# Mutating a minibinder against shikimate kinase

We begin with a 63-residue minibinder and the way it sat on its target, shikimate kinase from Sporolactobacillus laevolacticus. Every structure and binding effect here was computed, not measured.

Starting design: MAEEFAANIREIRGDDLDVEAVESEDGRSVSAEVRNKDGELLFSASYSMDDGEAIVRPPYRRR

Target: MVHVNGPNKNSFTAMASLKQAFQSHNIVLIGMPGSGKTTLAKLLSEHMTRQVVDTDVVITQNYGDIPSLFTVSEDHFRKIETEVIRKASLAHGTIIATGGGAVTRPENMDYLARRGIVFFIDRPIELLYQEVEIKDRPLLTDNRDHILELYNQRLPLYRQFSHHTINNCGTKKEAVDQFVAILKEKYGLQNNQ

Picture the starting interface in three parts. First, the binder's helix 1 lay against a helix near the target's N-terminus. Binder F5 and I9 met target L18, binder N8 and E11 met target M15, and binder I12 nestled among target M15, L18, K19 and F22.

Second, the binder's strand 4 ran alongside, with backbone hydrogen bonds from its A54 to target S17 and from its V56 to target H25. Third, the binder's closing loop set P58 against target G116, I117 and H163, while its Y60 hydrogen-bonded to target D110.

Each mutant was made from the best design so far, which we will call the current lead, and compared with it.

## 1. Y47L and R62K

The Y47L and R62K mutant was built from the starting design, and was predicted to bind neither more strongly nor more weakly. Binder Y47, on strand 3, had rested against target A14, while binder R62, in the closing loop, had only grazed target Q160. Neither replacement could be placed reliably, so the contacts could not explain the tie. Both mutations were left behind.

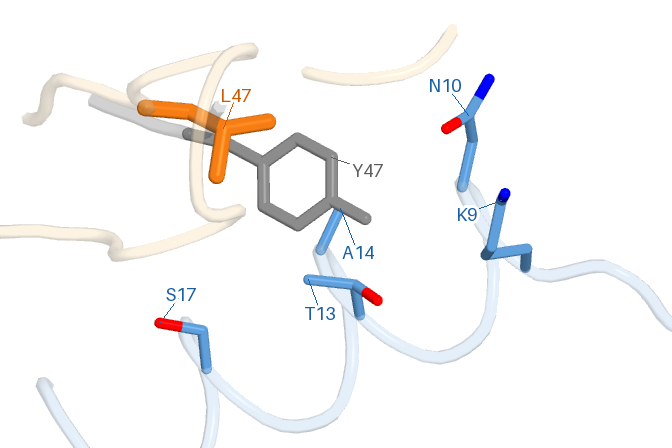
Binder Y47L, with the old side chain in gray, the new one in orange, and target K9, N10, T13, A14 and S17 in blue. These views use one predicted model apiece and draw its polar contacts as dashes; the discussion ignores those that don't recur across predictions.

## 2. G52K

G52K appeared to have no real effect on predicted binding. On binder strand 4, the glycine had just brushed target S17, and the lysine did the same. Elsewhere, binder R13 and P59 lost their packing with target K186 and H163, respectively. The long, charged side chain apparently found no partner, and the current lead stayed.

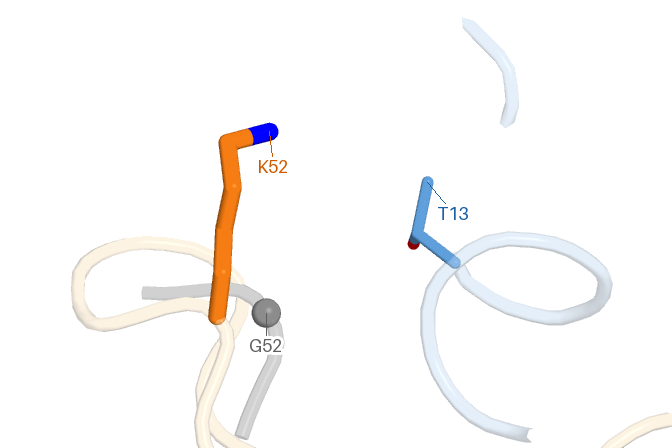
Binder G52K, shown with target T13.

## 3. I12T and R61E

Predicted affinity after I12T and R61E stood below that of the current lead. Binder I12 had filled the space among target M15, L18, K19 and F22, whereas R61, in the binder's loop, had skimmed target Q160 and F161. The mutant had no dependable placement. A smaller, polar threonine plausibly suited that greasy patch less well, although the charge reversal may also have contributed.

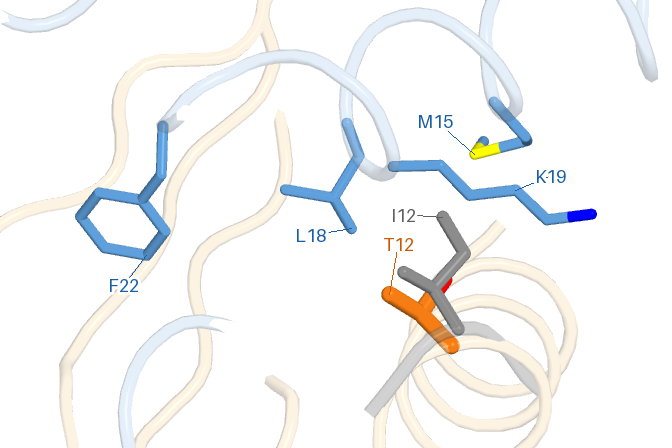
Binder I12T, with target M15, L18, K19 and F22.

## 4. E4K and A45H

For the E4K and A45H mutant, computed affinity fell relative to the current lead. Binder E4, on helix 1, had made no lasting contact, and binder A45, on strand 3, had lightly touched target L18. Where the new residues sat was uncertain. Histidine may have been too bulky or polar beside that leucine, but we cannot separate its effect from the lysine's.

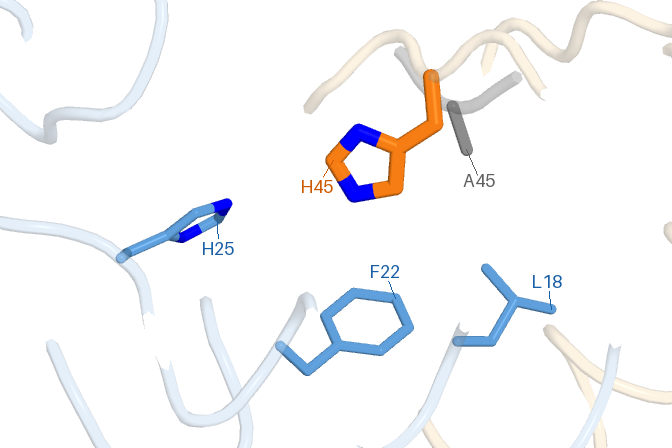
Binder A45H, laid onto the earlier design's pose, with target L18, F22 and H25.

## 5. E11P

In silico, the E11P mutant's affinity declined relative to the current lead. Binder E11 had leaned on target M15, and the proline could not be located with confidence. Remember that proline lacks the backbone NH that helical hydrogen bonding needs, so it probably disturbed helix 1. We were still working from the starting design.

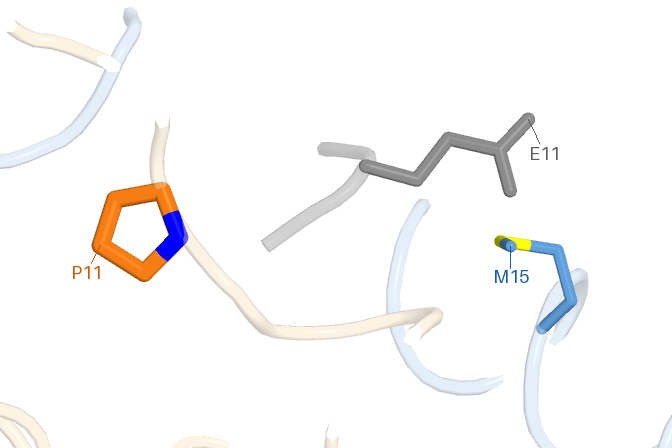
Binder E11P, laid onto the earlier design's pose, with target M15.

## 6. N8E, P58Y and R61P

The mutant combining N8E, P58Y and R61P was built from the current lead, and was predicted to be by far the stronger binder. On helix 1, binder N8 had simply touched target M15. The glutamate lay along target T13, A14 and M15, hydrogen-bonding to T13 and to the backbone of A14 and M15. A carboxylate is a natural partner for the exposed NH groups at the start of a helix.

In the binder's loop, Y58 lay against target H25 and Y187, where proline had met target G116, I117 and H163. Binder P61 replaced the arginine's glancing contact with packing against target F161, S162 and H163. Binder Y60 also reached target A113, though some packing was lost elsewhere. This comparison alone could not divide the credit, and all three mutations were carried forward.

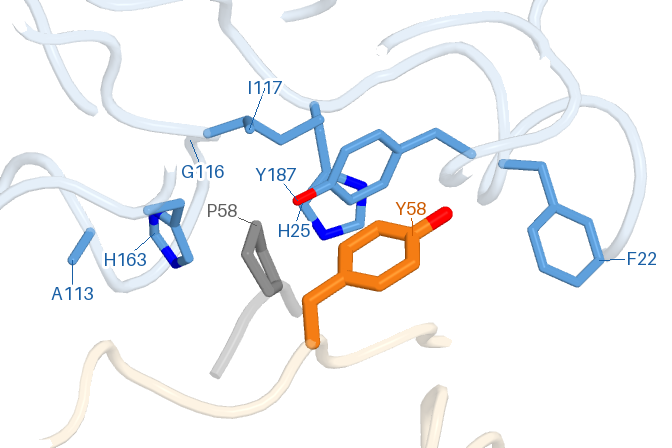
Binder P58Y, with target residues including H25, I117, H163 and Y187.

## 7. A54P

A54P appeared to impair modelled binding. On binder strand 4, proline kept alanine's contact with target S17 and L18 but lost the backbone hydrogen bond to S17. Binder F5 and E8 also let go of target A14. Proline's missing NH and rigid ring were the likely trouble, and the alanine stayed.

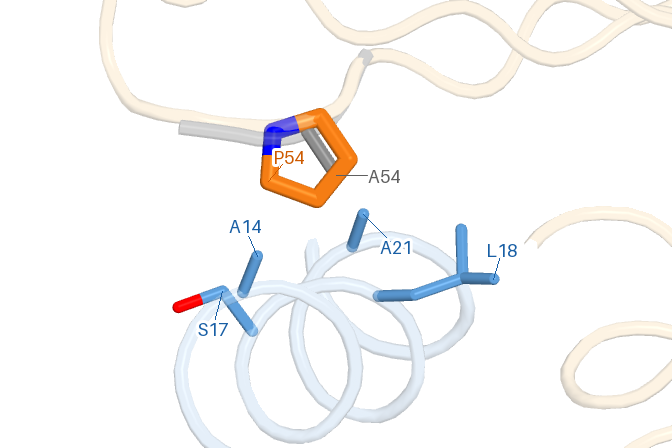
Binder A54P, with target A14, S17, L18 and A21.

## 8. E8N

Predicted affinity after E8N stood level with that of the current lead. Restoring the binder's asparagine removed the hydrogen bonds to target T13, A14 and M15, leaving only packing with M15. Notice what this told us: those attractive bonds were dispensable here, and the earlier gain apparently came mostly from the loop mutations. The current lead kept E8.

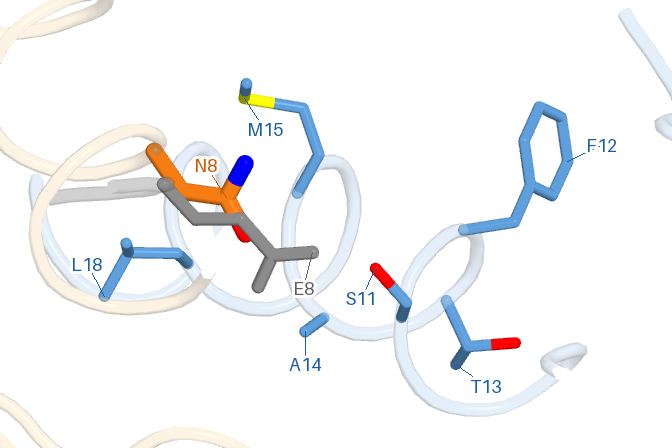
Binder E8N, with target residues including T13, A14 and M15.

## 9. V56F

For the V56F mutant, predicted affinity fell sharply relative to the current lead. Binder V56, on strand 4, had fitted against target A21, F22 and H25, with a backbone hydrogen bond to H25. No trustworthy placement emerged for phenylalanine. The site was probably too snug for its ring, and the mutation was dropped.

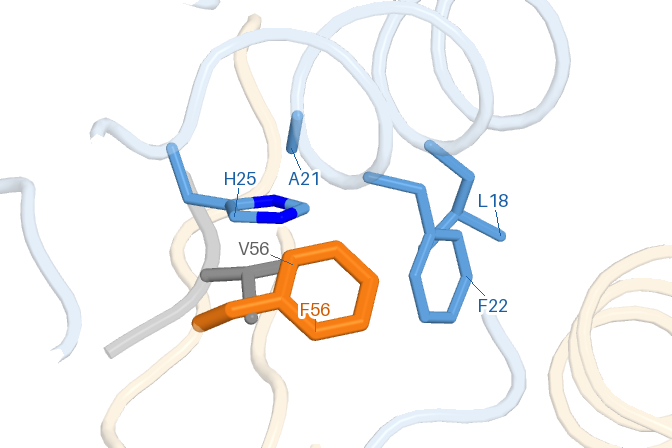
Binder V56F, with target L18, A21, F22 and H25.

## 10. E4F, E8L and R13Y

In silico, affinity declined with E4F, E8L and R13Y. All three removed charges from binder helix 1. Position 4 exchanged target F12, which it had reached by now, for S11. Binder L8 touched target A14 and M15 without glutamate's hydrogen bonds. Binder Y13 kept target F22 but lost target Y187 and the bond to the K186 backbone.

Binder F5, I9 and I12 each lost some packing too. A less well seated helix may have outweighed the new salt bridges from binder E53 and R57 to target R115 and D110, respectively. None of these mutations was kept.

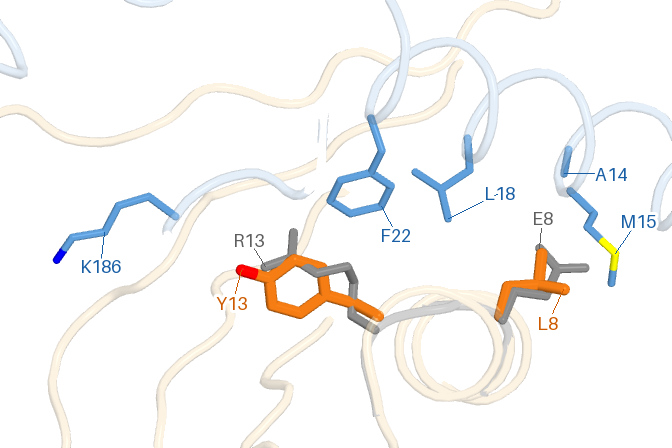
Binder E8L and R13Y, with the old binder laid onto the new pose, beside target A14, M15, L18, F22 and K186.

## 11. E8D and Y58P

Built from the current lead, the E8D and Y58P mutant was predicted to be much the weaker binder. The binder's shorter D8 lost the hydrogen bonds and touched only target M15. Its restored P58 met target I117, H163 and Y187, but not H25. Since asparagine had shed the same bonds without a predicted penalty, losing the tyrosine was the likelier cause, though aspartate may have carried its own cost.

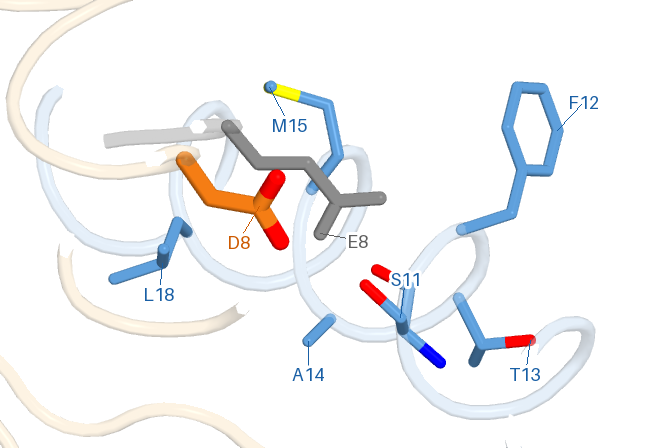
Binder E8D, with target residues including T13, A14 and M15.

## 12. F5H and Y58K

Together, F5H and Y58K appeared to impair predicted binding severely. Binder F5, on helix 1, had contacted target F12, A14 and L18, and binder Y58 had lain against target H25 and Y187. The replacements' positions were unresolved. Both brought more polar chemistry to sites of aromatic packing, and either could have caused the drop. The current lead was unchanged.

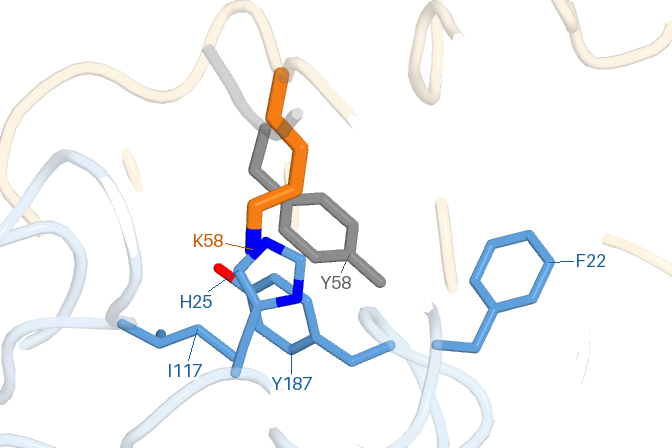
Binder Y58K, laid onto the earlier design's pose, with target F22, H25, I117 and Y187.

## 13. E4D and Y60F

Computed affinity after E4D and Y60F stood above that of the current lead. On the binder's helix, D4 traded contact with target F12 for a hydrogen bond to target S11. In its loop, Y60 had touched only target A113, whereas F60 settled among target M109, A113, V118, F161, S162 and H163.

Removing the hydroxyl plausibly let the ring enter this largely hydrophobic pocket, though the mutations were not separated here. Binder E53 also gained a salt bridge to target R115, while helix 1 lost some contact with target A14 and M15. Both mutations went forward.

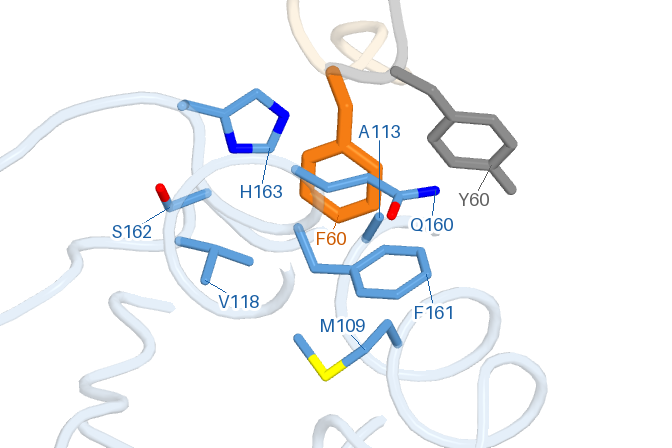
Binder Y60F, with target residues including M109, A113, V118, F161 and H163.

## 14. R13K

For the R13K mutant, predicted affinity stayed level with the current lead. On binder helix 1, lysine preserved the contact with target F22 but lost arginine's hydrogen bond to the backbone of target K186. That bond seemed to matter little, perhaps because either side chain could lay its carbon stem against the ring. Arginine remained.

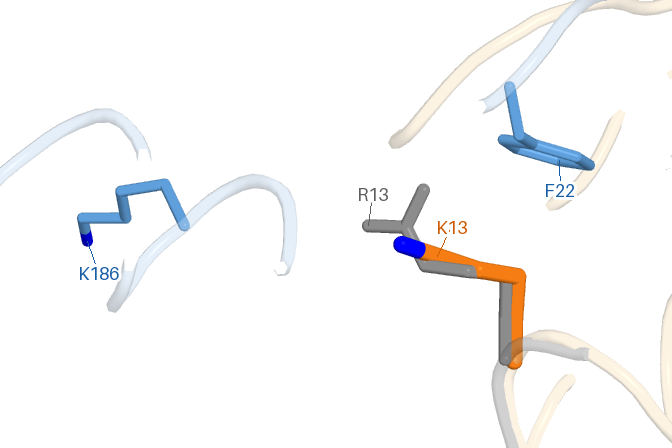
Binder R13K, with target F22 and K186.

## 15. M49L

In silico, the M49L mutant's affinity improved over the current lead. This binder loop residue switched from target N10 to target F12, and binder M1, D4 and F5 gained contact with the same ring. The branched leucine seems to have helped gather a cluster around an aromatic side chain. The gain came despite binder R13 losing its bond to target K186, and M49L was kept.

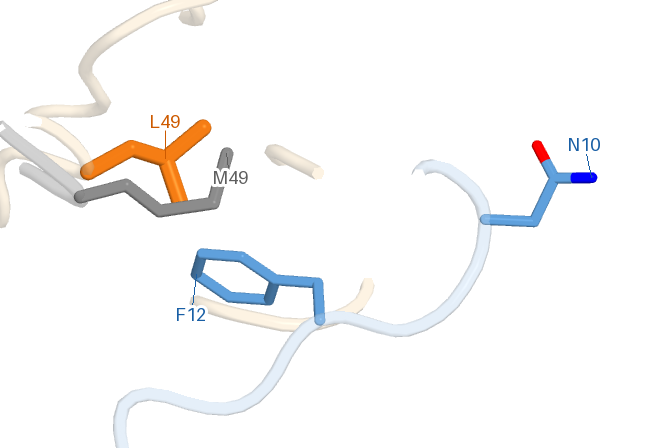
Binder M49L, with target N10 and F12.

## 16. A54F and V56L

The A54F and V56L mutant, made from the current lead, was predicted to bind far more weakly. On binder strand 4, F54 added target A14 to alanine's partners, S17 and L18. Binder L56 kept target A21 and F22 but lost both packing and the backbone hydrogen bond with target H25. Binder M1, D4 and F5 also came away from target F12. Extra bulk at either position may have shifted the binder, and neither mutation survived.

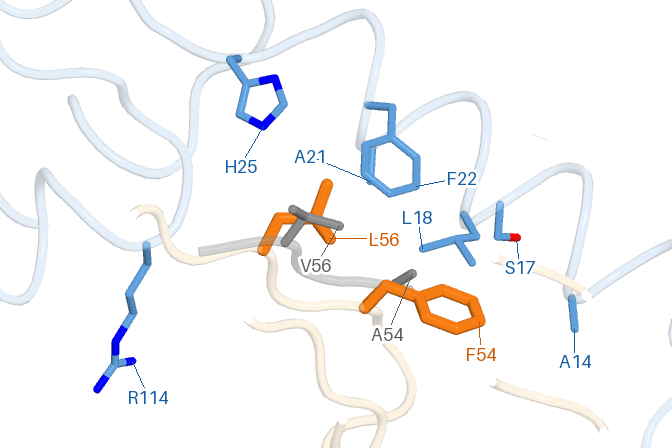
Binder A54F and V56L, with target residues including S17, L18, A21, F22 and H25.

## 17. R62H

R62H appeared to leave modelled binding about where it was. Near the binder's C-terminus, arginine had no steady partner, and histidine only grazed target R159 and Q160. This position probably lay too far out to matter much, so the current lead held.

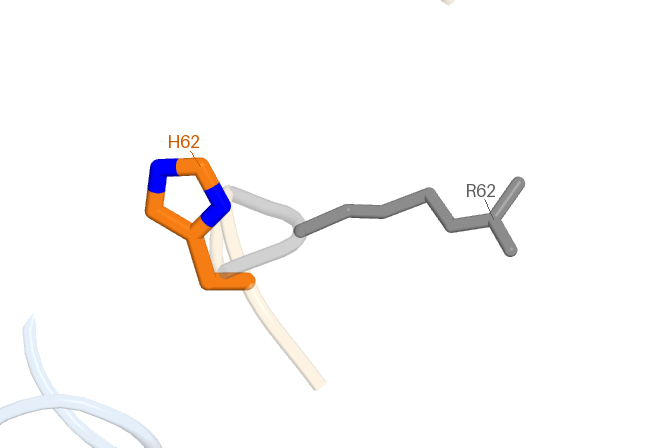
Binder R62H, with no target residue close enough to be drawn.

## 18. D4E

Predicted affinity after D4E stood level with that of the current lead. Either acid on binder helix 1 rested against target F12, and the aspartate stayed. Think back to mutant 13: this neutral reversal pointed to Y60F as the source of that gain, with the caveat that M49L had arrived in between.

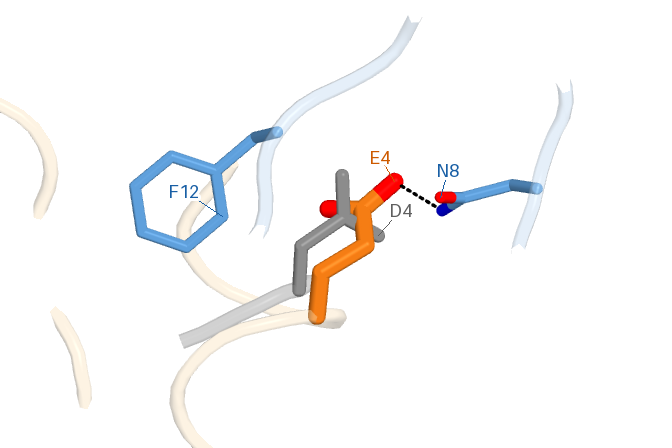
Binder D4E, with target N8 and F12.

## The final design and what the target wants

The best design was mutant 15, carrying E4D, N8E, M49L, P58Y, Y60F and R61P. It was predicted to bind far better than the starting design, with a confidently modelled interface.

Final design: MAEDFAAEIREIRGDDLDVEAVESEDGRSVSAEVRNKDGELLFSASYSLDDGEAIVRYPFPRR

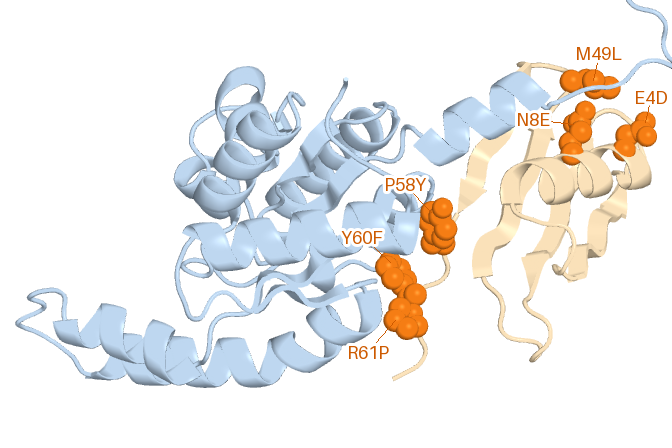
The whole final complex, with the target in pale blue, the binder in pale orange, and side chains that differ from the start as orange spheres.

So what did the predictions favor? In the binder's closing loop, they favored aromatic rings: Y58 against target H25, I117 and Y187, and F60 in the pocket by target A113, V118 and F161. Binder P61 accompanied them but was never tested alone.

Along the target's N-terminal region, they favored hydrophobic packing, with binder L49 and F5 around target F12, and binder I12 against target M15, L18 and F22. On strand 4, they favored the compact A54 and V56, with the valine's backbone bonded to target H25.

There was some freedom too: the binder tolerated D or E at position 4, E or N at 8, R or K at 13, G or K at 52, and R or H at 62. The predictions argued against proline at binder positions 11 and 54 and a large ring at 56. Less directly, through combined mutations, they also argued against enlarging 54 and 56 together and against more polar replacements at 5, 12 and 58.